Designing a nanobody against a putative pterin-4-alpha-carbinolamine dehydratase

How does a binder grip a surface that is mostly polar? This site, on a putative pterin-4-alpha-carbinolamine dehydratase from Synechococcus, is largely helical, with a few leucines and isoleucines among charged and amide side chains. Covering nonpolar carbon pays, but burying a polar group without a partner costs energy. All structures and binding outcomes here come from computer prediction, and none is measured.

Target: MARLLNDSELKELPSILPGWQVQDGKIKRTWRFNDFSEAFAFMVRVAMAAEQLGHHPDWSNSWNKVSIELVCHDLGGISDLDINLAKQINQICP

Starting nanobody: QVQLQESGGGSVQAGGSLTLSCAASGYIFDISTTGWFRQAPGKENEGVAAISADSSSTTYADSVKGRFTISRDNAKDTVYLRMNSLKPEDTAIYYCASSLFDSFDRAFFAYWGQGTQVTVSS

Predicted starting complex, target first:
């Protein structure tokens, strides 16, 4: 069940989500890999985690660059599902 | 959906031992801190012990340090609280709880089990 983060939780995000920025009511992070194959493999692993969780990113890829944004569109803000997926993504590629 | 289920509660004489289990659903377990909290009659809910997702950090309340041990088995999605040298003061409803944050603060635990009774008689 998705729920929005409260103000105290939002303040703690940098401590649990290294590499992610809170911007425009979303959490965002960008990766650069050695080549497209590594970037795409990363995206495949993220896609599997997202599908299993039932929560999906807004993302883009250009060659070796992957940019990911997470927000719960239904709730209009950063939710516990966004944090969950972000943590899993960090486990895939720190 | 996060679900937590406690088991292992019961009655024991002072000085005895019990092991509580907290079974968690799904892969959220691998990224969550799990804590044990307890509430004795007429008292506030208090933190007992917590273990980080990778087991690298454990925290204990002073009142149980040296007697209780928290551990986790990620293959079984289960956290254990081994309680030794039990005292009547340990009598309470024990709850497991889960948090996506690295905190022992009760306010950051969003997911709670139903509780299991532990009764220690003298």
């Amino acid at each position: 069940m998705a729920r929005l983060l409260n103000d105290s939780e939002l303040k703690e995000l940098p401590s649990i989500l290294p590499g992610w920025q809170v911007q425009d009511g979303k959490i965002k992070r960008t990766w650069r890999f050695n080549d497209f194959s590594e970037a795409f493999a990363f995206m495949v692993r993220v896609a599997m985690a997202a599908e299993q969780l039932g929560h999906h990113p807004d993302w883009s890829n250009s060659w070796n660059k992957v940019s990911i944004e997470l927000v719960c569109h239904d709730l209009g803000g950063i939710s516990d599902l966004d944090i969950n997926l972000a943590k899993q993504i960090n486990q895939i590629c720190p | 959906q996060v679900q937590l289920q406690e088991s292992g509660g019961g009655s024991v004489q002072a000085g005895g031992s019990l092991t509580l289990s907290c079974a968690a659903s799904g892969y959220i377990f691998d990224i969550s801190t799990t804590g044990w909290f307890r509430q004795a009659p007429g008292k506030e809910n208090e933190g007992v012990a917590a273990i980080s997702a990778d087991s690298s950090s454990t925290t204990y309340a002073d009142s149980v340090k040296g007697r209780f041990t928290i551990s986790r088995d990620n293959a079984k999605d289960t956290v254990y609280l081994r309680m030794n040298s039990l005292k009547p003061e340990d009598t309470a409803i024990y709850y497991c709880a889960s948090s996506l944050f690295d905190s022992f603060d009760r306010a950051f635990f969003a997911y709670w089990g139903q509780g299991t009774q532990v009764t220690v008689s003298s």

Residues are numbered sequentially along each chain, without an antibody numbering scheme. Initially the nanobody touches the target through Tyr27 and Ile31 in its CDR1 loop, and Leu100, Phe101, Phe108 and Tyr111 in CDR3. Every mutation is in the nanobody, and each mutant is built from and compared with the working design, the best so far.

1. Does changing tyrosine 27 to proline and leucine 100 to glycine improve complementarity with the target? Prediction: No, binding worsens. Tyr27 lies against the target's Gln52, Leu53 and Gln88 and hydrogen-bonds to the Leu53 backbone. Leu100 covers target Asp80 and Ile83 while its backbone bonds to Lys87. The mutant has no reliable placement. Both mutations remove contact surface and alter backbone flexibility, so either could be responsible.

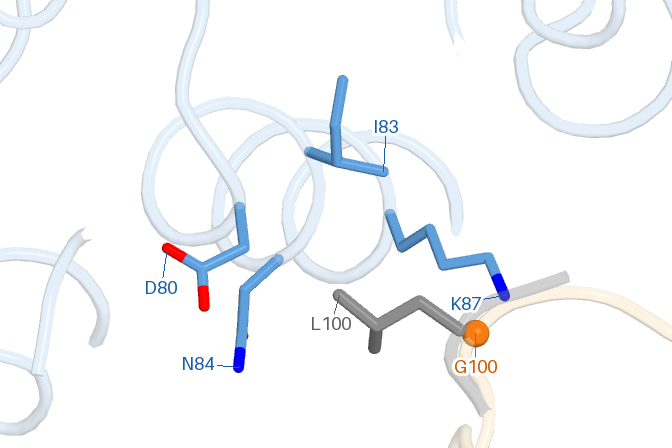
Leucine 100 to glycine, overlaid on the earlier pose near Asp80, Ile83 and Lys87, with the old side chain gray, the new one orange and target residues blue. These views use one predicted model apiece and draw its polar contacts as dashes; the description keeps to bonds found in a majority of the models.

2. Is binding preserved, improved or reduced on changing phenylalanine 108 to isoleucine and tyrosine 111 to tryptophan? Prediction: Reduced. Phe108 rests on the target helix at Ser8, Glu9 and Glu12, and Tyr111 hydrogen-bonds to target Asp80. The mutant's position is uncertain. Losing the flat ring at 108 or the hydroxyl at 111 could account for this.

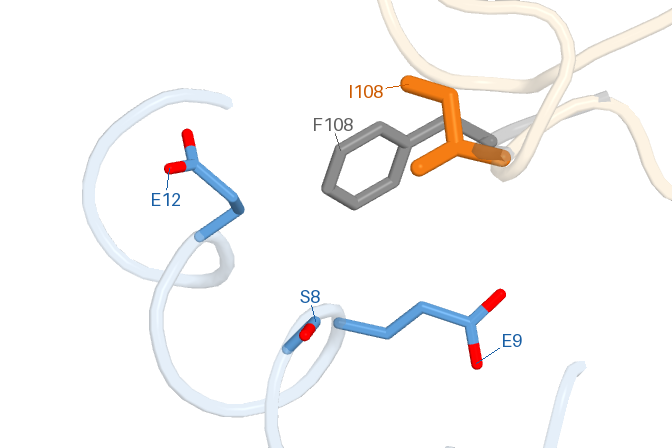
Phenylalanine 108 to isoleucine, overlaid on the earlier pose beside target Ser8, Glu9 and Glu12.

3. Is changing aspartate 102 to tyrosine enhancing, neutral or detrimental for affinity? Prediction: Detrimental. Asp102, in CDR3, only grazes the target's Ile16. A ring might seem a better neighbour for isoleucine, yet no dependable complex emerges. So faint a contact explains little, though the aspartate may help shape its loop.

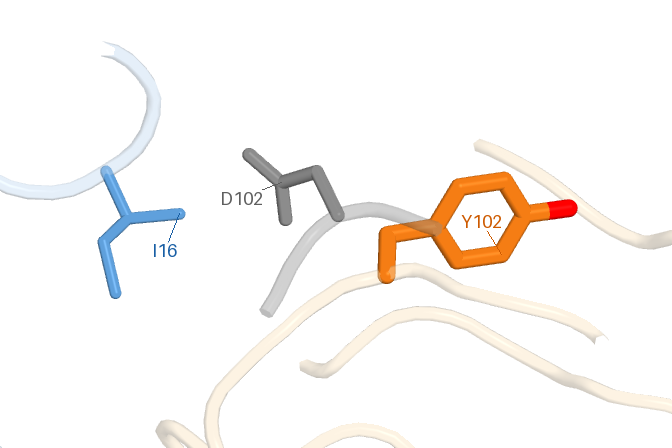
Aspartate 102 to tyrosine, with target Ile16.

4. Does changing leucine 100 to arginine and phenylalanine 101 to leucine raise, lower or preserve binding? Prediction: It lowers it. Leu100 sits on the target's Asp80 and Ile83, and Phe101 on Glu9, Glu12 and Ile16. The mutant finds no convincing fit. Arginine could in principle pair with Asp80, but it also brings charge near Ile83 and Lys87, while leucine offers less surface than a ring. Their effects cannot be separated.

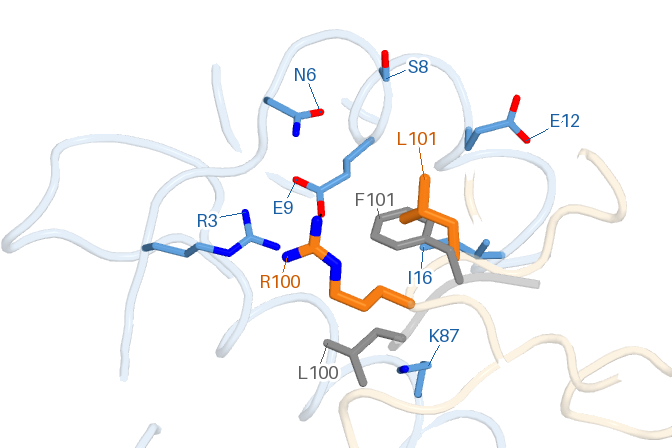
Leucine 100 to arginine and phenylalanine 101 to leucine, with target residues including Glu9, Glu12, Ile16 and Lys87.

5. Is changing phenylalanine 108 to tyrosine tolerated without loss of affinity? Prediction: No, affinity falls. Adding just a hydroxyl to the ring that lies on the target's Ser8, Glu9 and Glu12 leaves the binding mode unresolved. Despite these polar neighbours, the hydroxyl may lack room or a suitably placed partner.

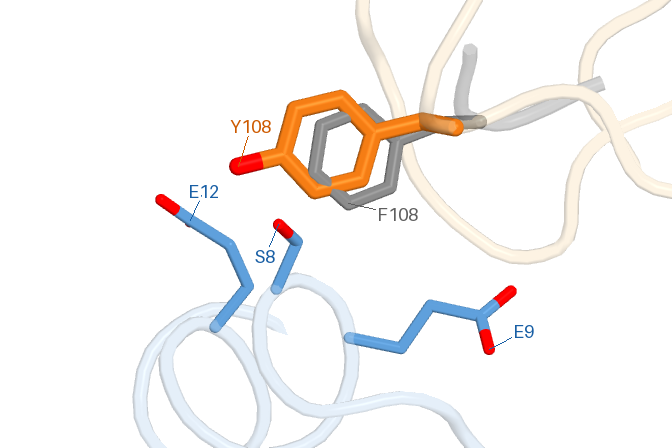
Phenylalanine 108 to tyrosine, with target Ser8, Glu9 and Glu12.

6. Does changing alanine 110 to serine improve complementarity? Prediction: Yes, binding improves. Ala110, in CDR3, only brushes Arg3 in a target loop, whereas serine hydrogen-bonds to it. Leu100 also gains contact with target Lys87. The likely benefit is a polar partner for the arginine with little added bulk. This mutant becomes the working design.

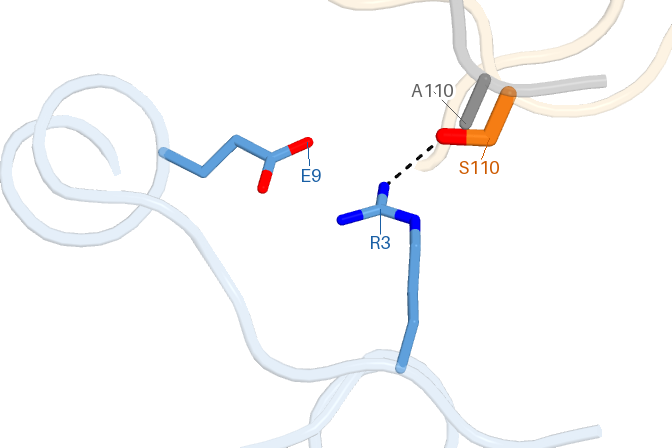
Alanine 110 to serine, with target Arg3 and Glu9.

7. Is binding preserved, improved or reduced on changing isoleucine 31 to valine and serine 32 to tyrosine? Prediction: Improved. Valine keeps the backbone hydrogen bond to the target's Lys87 and the packing against Lys87 and Gln88, but gives up Asn84 and Gln91. Tyr32 lightly touches target Asn84, where serine has no lasting contact, and the nanobody's Ile28 gains target Gln88. Meanwhile Tyr27 leaves Gln52, Leu100 loses its packing on Lys87, and Tyr111 loses its bond to Asp80. CDR1 may seat better overall, but neither mutation can be credited alone. Both are carried forward.

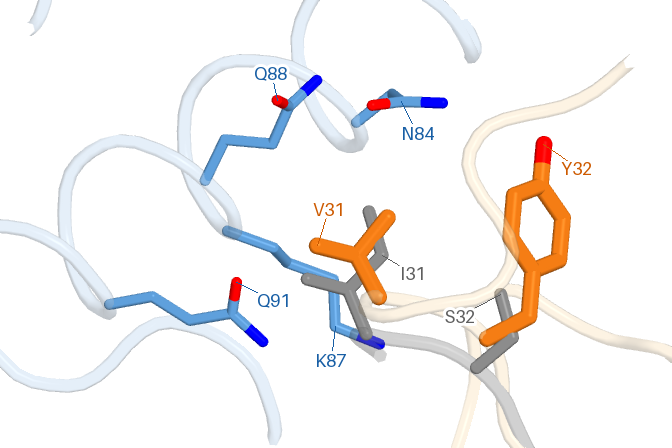
Isoleucine 31 to valine and serine 32 to tyrosine, with target Asn84, Lys87, Gln88 and Gln91.

8. How would you classify changing leucine 100 to tyrosine and phenylalanine 108 to serine: enhancing, neutral or detrimental? Prediction: Strongly detrimental. Leu100 now spans the target's Asp80, Ile83 and Asn84, and Phe108 still covers Ser8, Glu9 and Glu12. The mutant cannot be placed with confidence. Tyrosine may crowd the first patch, and serine probably leaves the second uncovered.

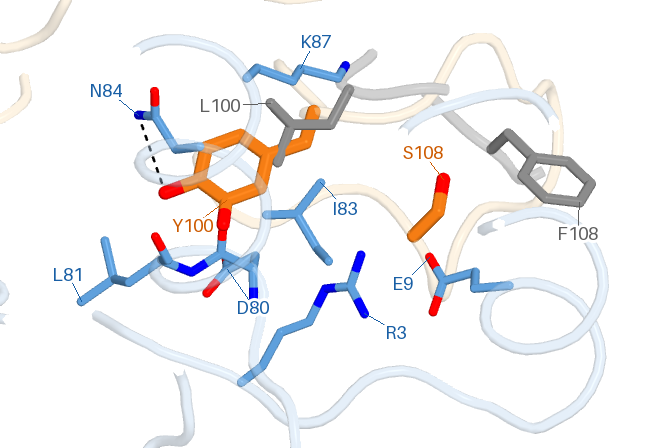
Leucine 100 to tyrosine and phenylalanine 108 to serine, with target residues including Glu9, Asp80, Ile83 and Asn84.

9. Does changing aspartate 30 to serine and valine 31 to isoleucine raise, lower or preserve binding? Prediction: It lowers it. The backbone of Asp30 hydrogen-bonds to the target's Gln91, but Ser30 makes no steady contact, and the nanobody shifts. Residue 31 moves from target Lys87 and Gln88 to Asp80, Ile83 and Asn84, while Leu100 loses Asp80 and Asn84. Ile28 trades Gln88 for Asp80 and Leu81, and Tyr32 bonds to target Arg3. These new contacts apparently fail to repay those lost.

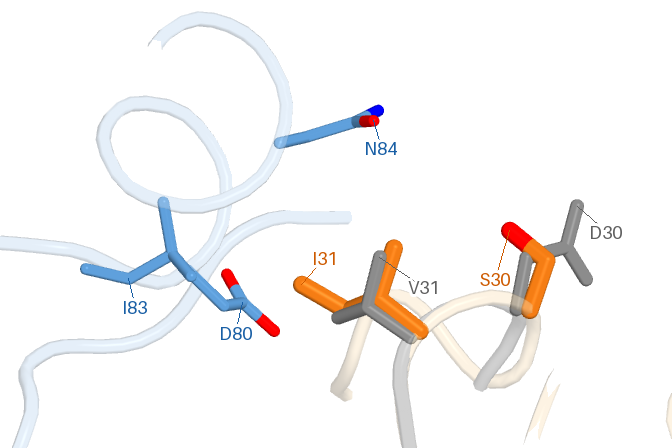
Valine 31 to isoleucine and aspartate 30 to serine, with the earlier binder overlaid on the new pose near target Asp80, Ile83 and Asn84.

10. Is changing aspartate 30 to leucine tolerated without loss of affinity? Prediction: No, affinity falls sharply. The backbone hydrogen bond to the target's Gln91 gives way to a glancing touch. Leucine has the same backbone atoms, so the effect is probably indirect. Aspartate may hold CDR1 in a shape that presents them, which would also fit the loss of this bond in the Ser30 mutant.

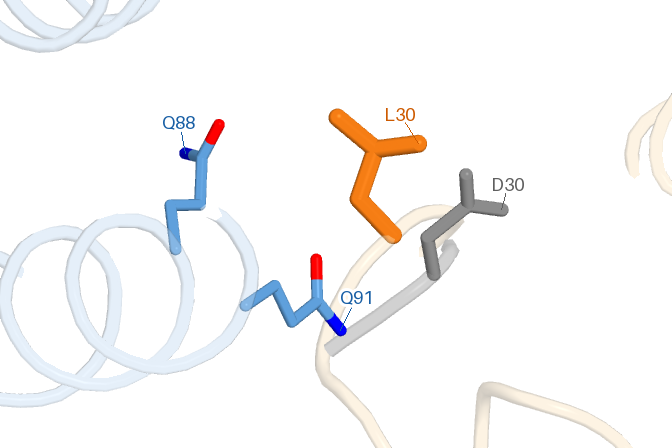
Aspartate 30 to leucine, with target Gln88 and Gln91.

11. Does changing tyrosine 32 to serine and serine 110 to threonine improve complementarity? Prediction: No, binding worsens greatly. Residue 32 loses its light touch on the target's Asn84, and Ile28 loses target Gln88. Thr110 only skims target Arg3, without serine's hydrogen bond. Threonine retains a hydroxyl, so its extra methyl may spoil the geometry, but removing the tyrosine could matter as much.

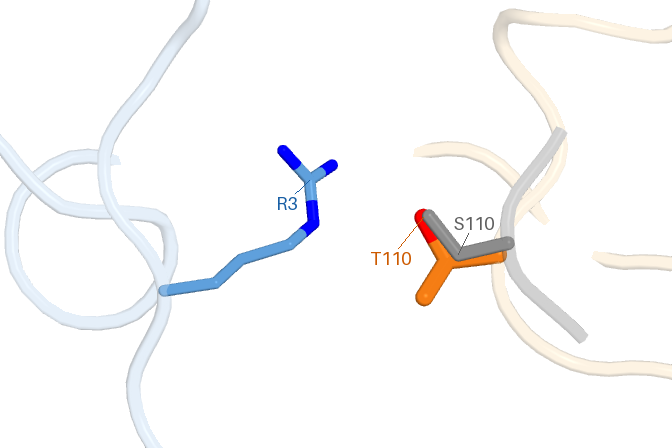
Serine 110 to threonine, with target Arg3.

12. Is binding preserved, improved or reduced on changing valine 31 to lysine? Prediction: Greatly reduced. Val31 nestles against the target's Lys87 and Gln88, with its backbone bonded to Lys87. With lysine there, no credible docking remains. A long, positive side chain plausibly fits poorly and is repelled by Lys87.

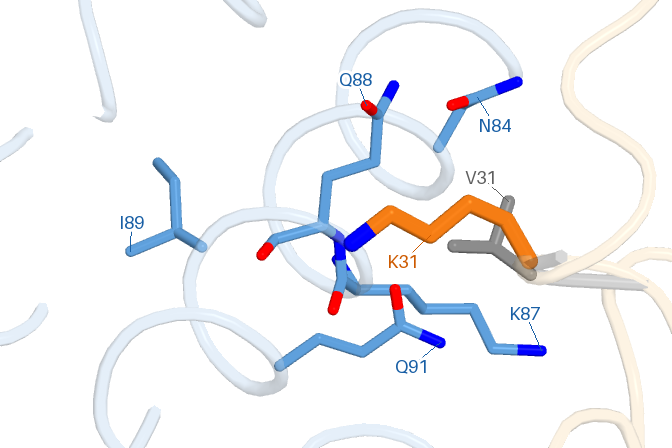
Valine 31 to lysine, overlaid on the earlier pose near target Asn84, Lys87, Gln88 and Gln91.

13. Is changing isoleucine 28 to valine enhancing, neutral or detrimental for affinity? Prediction: Enhancing. Ile28, in CDR1, touches the target's Gln52 and Gln88, while valine keeps only Gln88. The contacts do not explain the gain, although a smaller side chain may let the loop settle more easily. Val28 joins the working design.

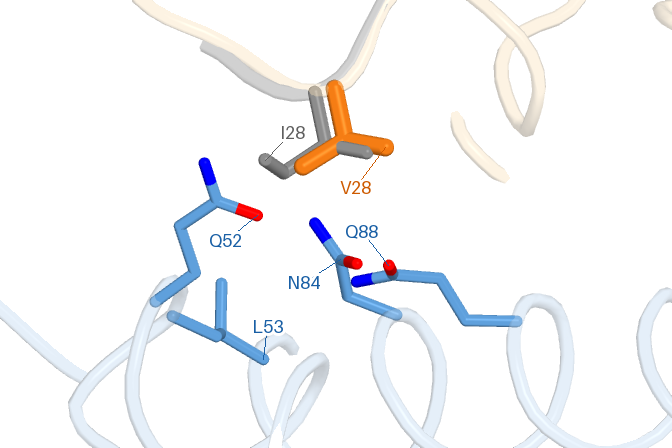
Isoleucine 28 to valine, with target Gln52, Leu53, Asn84 and Gln88.

14. Does changing leucine 100 to valine and aspartate 102 to arginine raise, lower or preserve binding? Prediction: It lowers it greatly. Leu100 lies across the target's Asp80, Ile83 and Asn84, and Asp102 now rests against Ile16. The mutant has no well-defined position. Valine may be too short for its patch, and arginine both adds bulk and reverses the charge at 102. Either could be the cause.

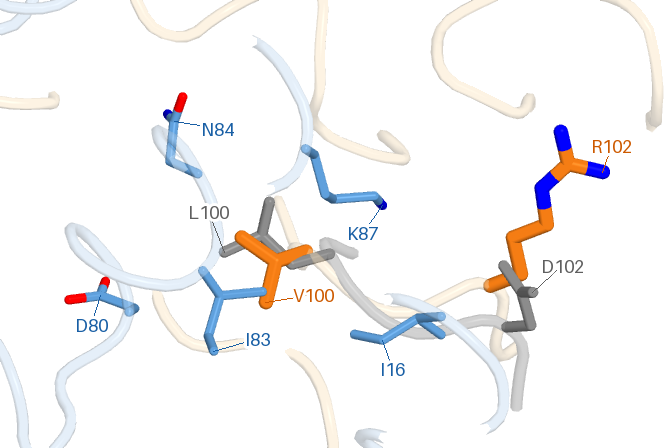
Leucine 100 to valine and aspartate 102 to arginine, with target Ile16, Asp80, Ile83, Asn84 and Lys87.

15. Is changing phenylalanine 101 to tyrosine tolerated without loss of affinity? Prediction: No, much affinity is lost. Phe101 fits against the target's Leu5, Glu9, Glu12 and Ile16. Tyr101 holds no stable contact, and the nanobody changes position. The hydroxyl probably cannot be accommodated where the ring meets leucine, isoleucine and the carbon stems of the glutamates.

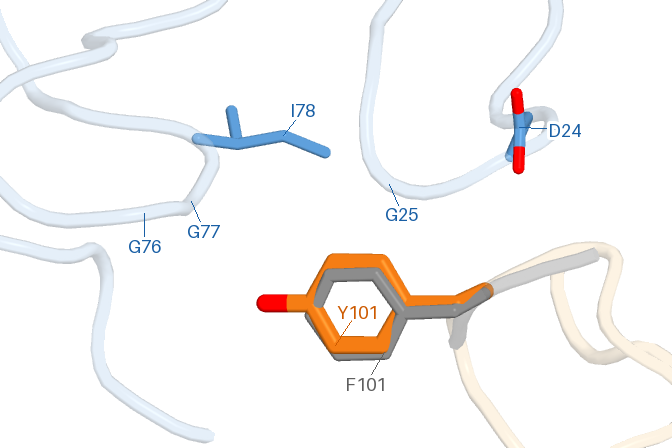
Phenylalanine 101 to tyrosine, with the earlier binder overlaid on the new pose near target Asp24, Gly25, Gly76, Gly77 and Ile78.

16. Does changing valine 28 to threonine and leucine 100 to histidine improve complementarity? Prediction: No, binding worsens markedly. Val28 leans on the target's Gln88, and Leu100 on Asp80, Ile83 and Asn84. The mutant yields no trustworthy complex. Both mutations put polar atoms where nonpolar side chains make contact, which may make burial costlier, but neither is tested alone.

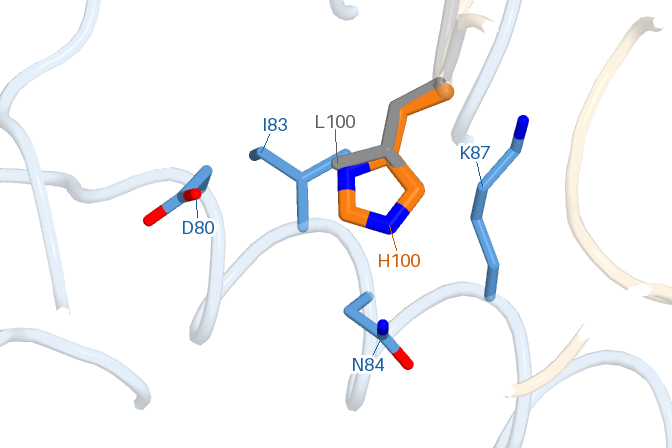
Leucine 100 to histidine, overlaid on the earlier pose beside target Asp80, Ile83, Asn84 and Lys87.

The best design overall is mutant 13, which carries Val28, Val31, Tyr32 and Ser110. It has a confidently modelled interface and is predicted to bind far better than the starting nanobody.

Final nanobody: QVQLQESGGGSVQAGGSLTLSCAASGYVFDVYTTGWFRQAPGKENEGVAAISADSSSTTYADSVKGRFTISRDNAKDTVYLRMNSLKPEDTAIYYCASSLFDSFDRAFFSYWGQGTQVTVSS

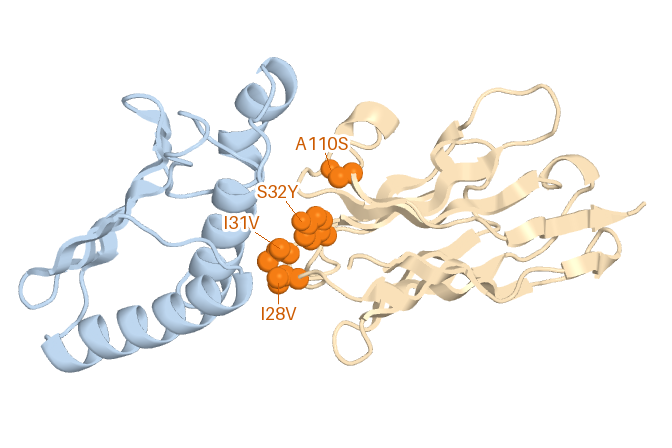
The final complex, with the target pale blue, the nanobody pale orange and side chains that differ from the start as orange spheres.

What does this target want from a binder? In CDR3, the predictions favor nonpolar side chains against its helices: Phe101 on the target's Leu5, Glu9, Glu12 and Ile16, Phe108 on Ser8, Glu9 and Glu12, and Leu100 on Asp80, Ile83 and Asn84, with a backbone bond to Lys87. Every mutant replacing Leu100 fares worse, though each carries a second mutation. Aspartate is favored at 102, beside target Ile16. So is serine at 110, although its bond to Arg3 is not among the final model's main contacts.

In CDR1, the predictions favor compact valines at 28 and 31 against the target's Gln88, and backbone hydrogen bonds from Asp30 to Gln91 and from Val31 to Lys87. Tyr32, introduced together with Val31, hydrogen-bonds to target Asn84 in the final model. The predictions argue against a hydroxyl on the ring at 101 or 108, tyrosine at 102, leucine at 30 and lysine at 31.